# Side-chain swaps in a nanobody against ATP synthase subunit epsilon

The starting design is a 118-residue nanobody modelled against several strands and adjoining loops of ATP synthase F1 subunit epsilon from an unclassified Spiroplasma.

Target: MSIKLKIITPLEIFFDDDVEIVTVKTTEGYIGILEQHIPIVANLEIAQMFVKQHKKTYKLLISSGILYSTKKEVKILTDYIEYDDKAKDHLLQLAKDRHTKMTNF

Starting design: QVQLVESGGGLVQAGGSLRLSCAASGSISSILAVGWYRQAPGKERELVAAILTGSGRTYYADSVKGRFTISRDNAKNTVYLQMNSLKPEDTAVYYCAAILEEDFDYYWGQGTQVTVSS

Computed backbone of the complex, before any changes:
Amino acid sequence: MSIKLKIITPLEIFFDDDVEIVTVKTTEGYIGILEQHIPIVANLEIAQMFVKQHKKTYKLLISSGILYSTKKEVKILTDYIEYDDKAKDHLLQLAKDRHTKMTNF
Amino acid sequence: QVQLVESGGGLVQAGGSLRLSCAASGSISSILAVGWYRQAPGKERELVAAILTGSGRTYYADSVKGRFTISRDNAKNTVYLQMNSLKPEDTAVYYCAAILEEDFDYYWGQGTQVTVSS
Repeated sequence: MSIKLKIITPLEIFFDDDVEIVTVKTTEGYIGILEQHIPIVANLEIAQMFVKQHKKTYKLLISSGILYSTKKEVKILTDYIEYDDKAKDHLLQLAKDRHTKMTNF
Repeated sequence: QVQLVESGGGLVQAGGSLRLSCAASGSISSILAVGWYRQAPGKERELVAAILTGSGRTYYADSVKGRFTISRDNAKNTVYLQMNSLKPEDTAVYYCAAILEEDFDYYWGQGTQVTVSS
């Protein structure tokens, strides 16, 4: 059983494929999203995100964003995402930029 | 369904300023983000600045940080790019694009030319 995951940034469509499980950190805590999940809209915090696809779990670093889900689809808009092993330099720059602007949220 | 119209481009001397406008009409309730992009001749289109409509969070390319400011006027459904301290390297066609909830994809304007003379 699978759910469609689409992750978009202003730069690109980062991911658009079927996955088994998506685990994200919302402002209310970590949630796991499977097929038939109750539809939600949630704000995401900067954190690791996990995606299970083809029985493998991938770790990603996502900045803040927003998640929309339905029973069959998860859509995520964020300004930065990358696989964990590639993320450090981009994360440092994003964190510096985010620190400058956090007081305006 | 959504229509984006850019304006405010033109010819300006280096060190000058321009303000670009991206006016949205049509099915605008589903806009999740608006970005400004530019394409110089022979180069790929690059992201310059973006704003997320829900949170108001902004992004800037390193090449424009401190010189350009993106802002949004919700009442007018318009996103602005204030461009200060312009350089010849900023010469390009500038496009706005919106990310829509229903497609989760980009919708592009027609572009406006910015030319910065030395």

Numbering is sequential along each chain, with no antibody scheme. In the binder's CDR3, F104 lies across the target strands and Y106 sits beside target I8, P10 and E12. Binder Y37, L47 and A50 also meet target P10, while R57 of CDR2 hydrogen-bonds to target S64 and forms a salt bridge with target D79.

All structures and binding outcomes here are computed, not measured. Each mutant is built on and compared with the parent sequence, the best design so far.

## F104->Q

Binder F104 contacts target K6, I8, Y68, K75, I76 and L77, and its backbone hydrogen-bonds to K6. With glutamine, the mutant is predicted to bind far worse. No reliable pose emerges, but a polar amide probably suits this largely nonpolar patch poorly.

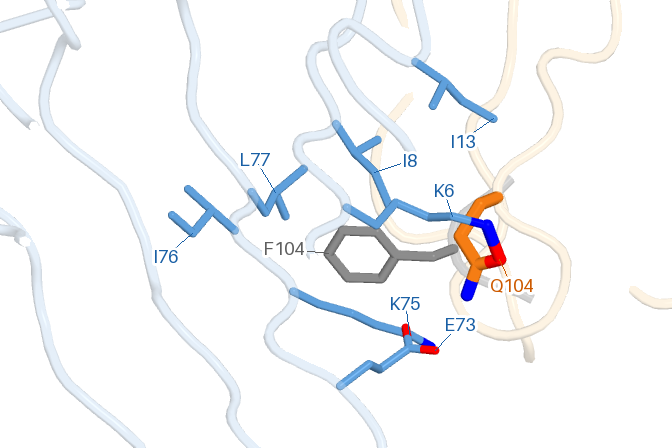
F104->Q beside target K6, I8, K75 and L77, with the old side chain gray, the new one orange and target residues blue. The close-ups each come from a single predicted structure, whose polar contacts are dashed; the description keeps to bonds found in a majority of the models.

## D105->E

D105 in CDR3 only grazes target K6, I8 and I13. Lengthening it makes the modelled interaction far weaker. The mutant cannot be placed with confidence, and such light contacts do not explain the cost of a swap that keeps the charge.

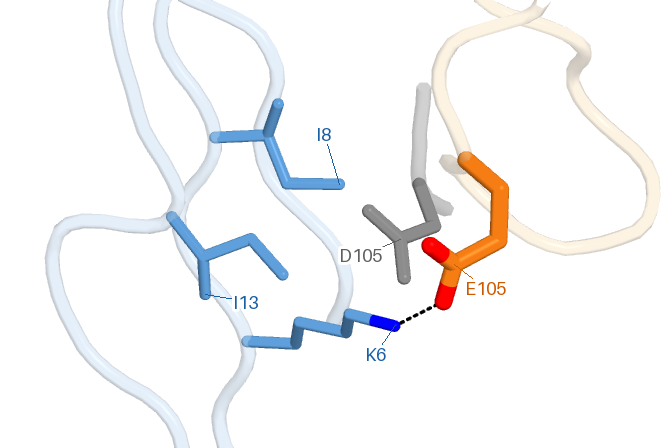
D105->E near target K6, I8 and I13.

## F104->L and Y106->A

Binder F104 covers the strand patch, while Y106 touches target I8, P10 and E12 and hydrogen-bonds to the backbone of T9 and E12. The double mutant is predicted to bind far more weakly. Its pose is uncertain. Removing both rings plausibly sacrifices buried surface, though the swaps cannot be judged separately.

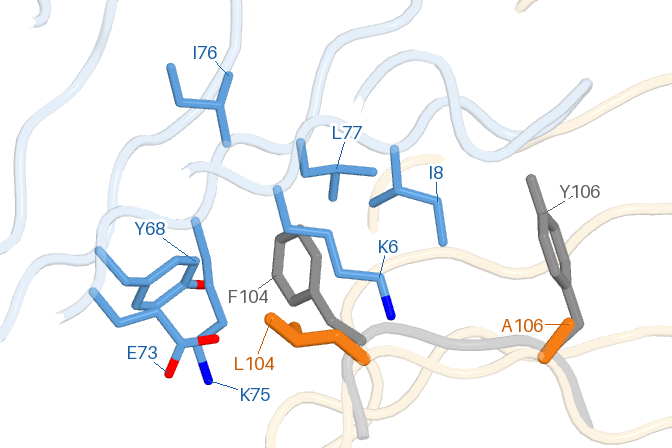
F104->L and Y106->A overlaid on the parent pose, near target K6, I8, Y68 and L77.

## L32->V, R57->L and F104->L

L32 in CDR1 rests against target Y68 and L77, which binder F104 also touches, and binder R57 bonds to target S64 and D79. The modelled interaction gets much weaker. There is no dependable pose; the smaller nonpolar side chains and the lost charge could each contribute.

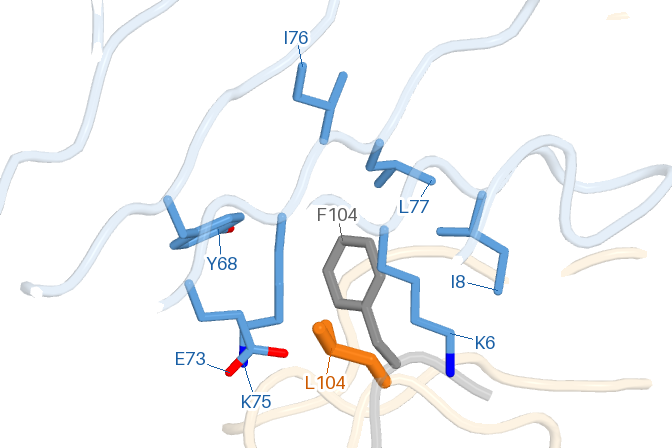
F104->L overlaid on the parent pose, near target K6, I8, Y68 and L77.

## A33->L, Y59->R and E101->L

A33 in CDR1 and Y59 in CDR2 make no lasting target contact, while E101 in CDR3 leans on target Y68. This mutant is predicted to bind better and becomes the parent sequence.

Binder L33 now reaches target P10 and F105, and R59 contacts target F105 and forms a salt bridge with target D79. Binder L101 stays on target Y68, and the backbones of L101 and E102 hydrogen-bond to target K75. The pose shifts: binder Y37 and Y106 gain target L11, while L52 loses target L77 and Y106 loses target I8. Added nonpolar contact and charge pairing probably help, but no single swap can be credited.

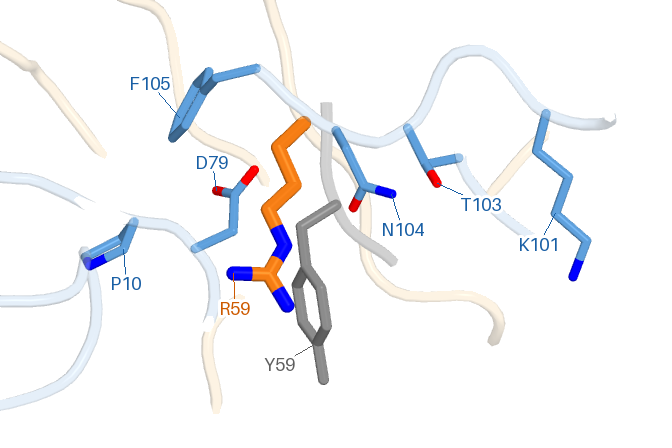
Y59->R near target P10, D79 and F105.

## T53->I

T53 in CDR2 has no persistent partner on the target. With isoleucine, predicted binding is about the same, and the parent sequence stays. The new side chain also finds no partner, which likely explains the indifference, although binder L33 loses target P10.

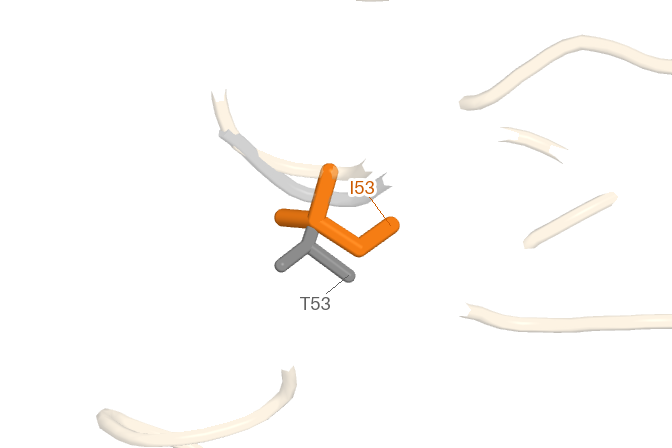
T53->I, with no target residue close enough to draw.

## Y106->M

Binder Y106 now lies along target P10, L11, E12 and I13, hydrogen-bonding to the backbone of T9 and E12. Methionine weakens the modelled interaction. It only brushes target I8 and P10. Binder Y37 loses target L11 and F104 loses its hydrogen bond to target K6, although D105 gains a salt bridge to that lysine. A flexible chain apparently covers this stretch less well than a ring.

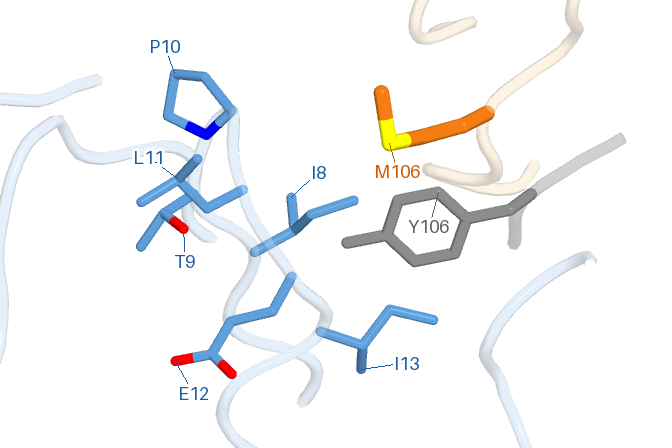
Y106->M beside target I8 through I13.

## T58->I

T58 in CDR2 lightly touches target T103 and N104. The isoleucine mutant is predicted to bind more weakly. Those faint contacts persist, and binder Y106 adds a hydrogen bond to the target P10 backbone, so the contacts leave the decline unexplained.

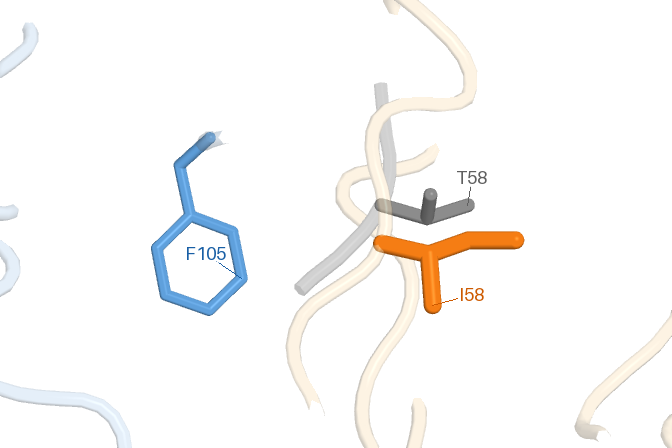
T58->I near target F105.

## E102->P

E102 in CDR3 hydrogen-bonds through its backbone to target K75. With proline, the modelled interaction gets weaker. P102 keeps that bond and touches target Y68, but binder L101 loses its own bond to K75 and L32 leaves Y68. Binder L52 gains target I66, and D105 pairs with target K6. Proline's constrained backbone may disturb its neighbors more than these gains repay.

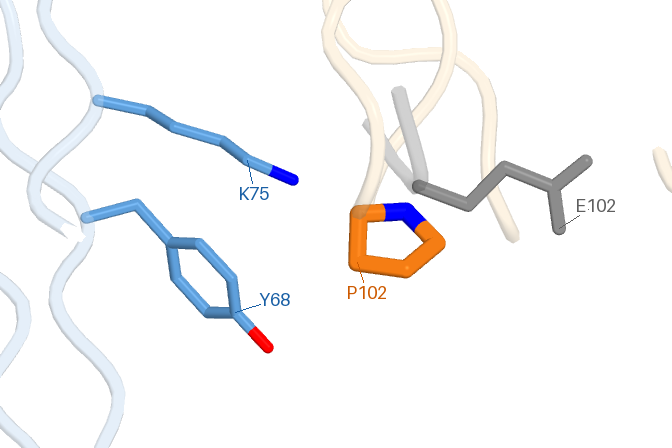
E102->P near target Y68 and K75.

## L32->F, T58->L and E102->I

Binder L32 contacts target Y68 and L77, T58 skims target T103 and N104, and E102 bonds to target K75. Predicted binding is far worse after these swaps. No trustworthy pose results. Crowding by the larger F32 is possible, but so is harm from either other swap.

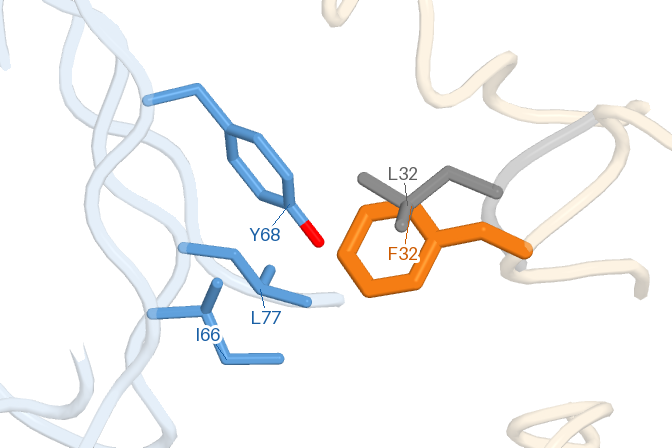
L32->F near target I66, Y68 and L77.

## I99->V and Y106->F

In CDR3, I99 touches target I8, while Y106 spans target P10 through I13 and hydrogen-bonds to the target backbone. The mutant is predicted to bind more tightly, and both swaps are carried forward.

V99 still touches target I8. F106 gives up the hydrogen bonds but keeps the ring's contacts and adds target I8, suggesting that the ring matters more than the hydroxyl, though neither swap is isolated. Binder D105 also gains the salt bridge to target K6, as it did in some rejected mutants.

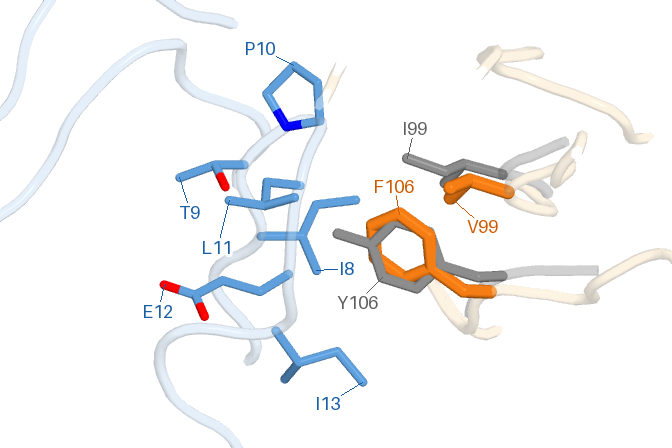
Y106->F and I99->V beside target I8 through I13.

## L101->R and E102->W

Binder L101 rests on target Y68, and both it and E102 make backbone hydrogen bonds to target K75. The modelled interaction is essentially unchanged, so the parent sequence is retained. Both bonds survive, R101 leaves target Y68, and binder R59 gains packing against target D79. Bonding through the backbone may explain why these side chains are tolerated.

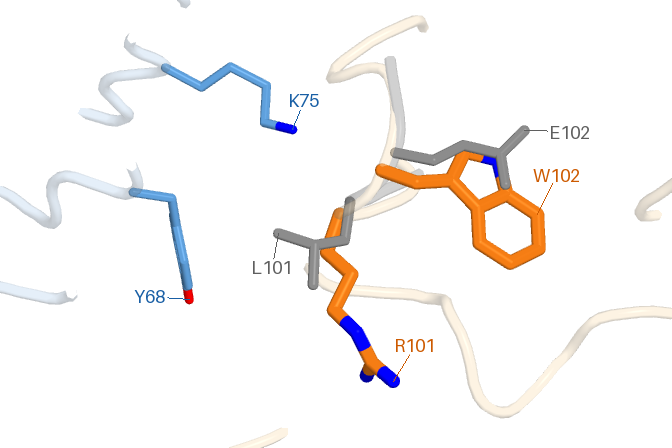
L101->R and E102->W near target Y68 and K75.

## A50->T, D103->L and F104->L

A50 in CDR2 touches target F105. In CDR3, the D103 backbone bonds to target K6 and F104 covers the strand patch. This mutant is predicted to bind much more weakly.

T50 only grazes target P10, and L103 keeps the backbone bond. L104 holds target K6, I8 and K75 but misses Y68, I76 and L77. Binder L33 loses target F105, and L47 replaces Y37 against target L11. Reduced coverage of the strands is a likely cause, although F104->L is never tested alone.

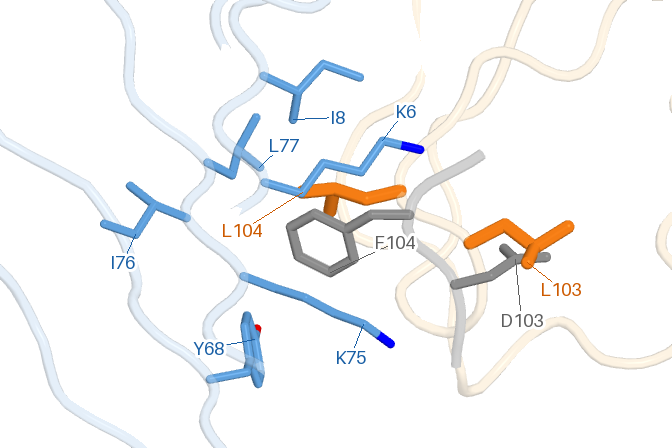
F104->L and D103->L near target K6, I8, Y68, K75, I76 and L77.

## T53->I on the current parent

Binder T53 still lacks a steady target contact. Predicted binding again stays level, and the swap is not kept. I53 makes no lasting contact either, consistent with a position outside the interface.

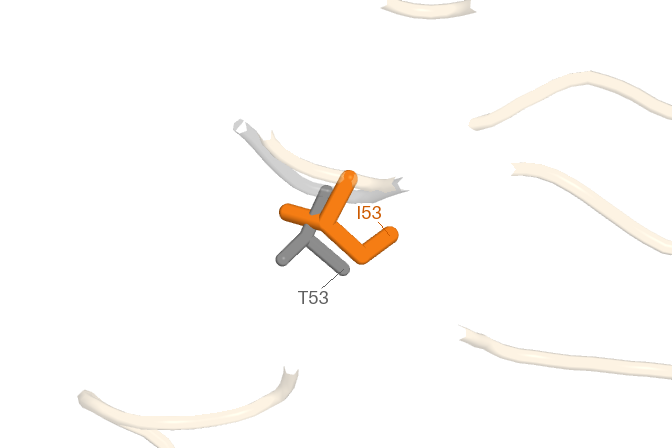
T53->I, with no target residue near enough to show.

## F106->S

Binder F106 lies against target I8 and P10 through I13. With serine, the modelled interaction gets far weaker. The pose is unresolved; a small polar side chain presumably cannot replace the ring's broad surface.

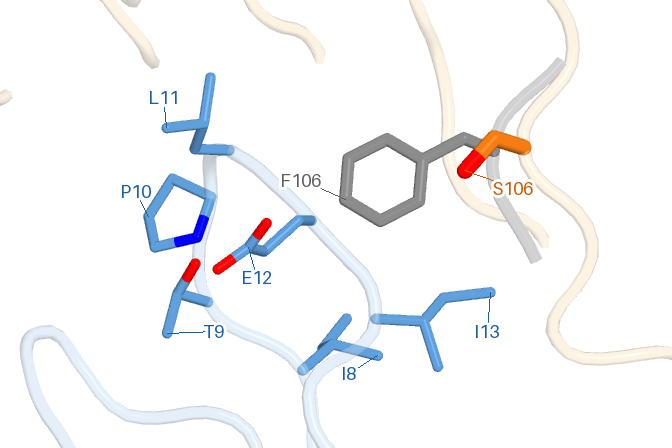
F106->S overlaid on the parent pose, beside target I8 through I13.

## D103->E

D103 in CDR3 makes a backbone hydrogen bond to target K6. The glutamate mutant is predicted to bind better and becomes the parent sequence. E103 only brushes target K6, while binder R57 gains a salt bridge with target D79. Binder L33 and L52 lose target F105, and Y37 loses target L11. The distant salt bridge may help, but local contacts do not explain the gain.

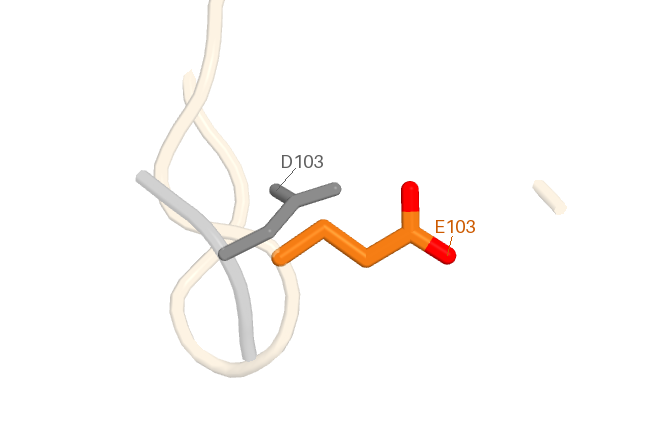
D103->E, with no target residue close enough to draw.

## The final design and what the predictions favor

The best design carries A33->L, Y59->R, I99->V, E101->L, D103->E and Y106->F. It is predicted to bind far better than the start, with a confidently modelled interface.

Final design: QVQLVESGGGLVQAGGSLRLSCAASGSISSILLVGWYRQAPGKERELVAAILTGSGRTRYADSVKGRFTISRDNAKNTVYLQMNSLKPEDTAVYYCAAVLLEEFDFYWGQGTQVTVSS

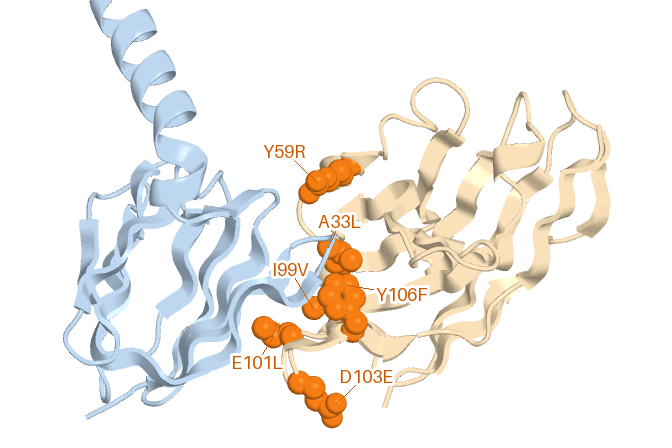
The final complex, with the target pale blue, the binder pale orange and side chains that differ from the start as orange spheres.

The predictions favor aromatic rings at binder positions 104 and 106: phenylalanine at 104 over target K6, I8 and K75 through L77, and phenylalanine or tyrosine at 106 near target E12 and I13. Nonpolar side chains surround them, with binder L32 and L101 on target Y68, V99 on target I8, and L33 on target P10.

Polar contacts complete the modelled interface. Binder arginines at 57 and 59 face target D79, D105 pairs with target K6, and the backbone at 101 and 102 bonds to target K75. Glutamate is preferred to aspartate at binder position 103.

The predictions disfavor replacing either ring with the nonaromatic residues tried, or putting proline at binder position 102. They also disfavor D105->E and T58->I, so a binder residue with little target contact is not necessarily free to change.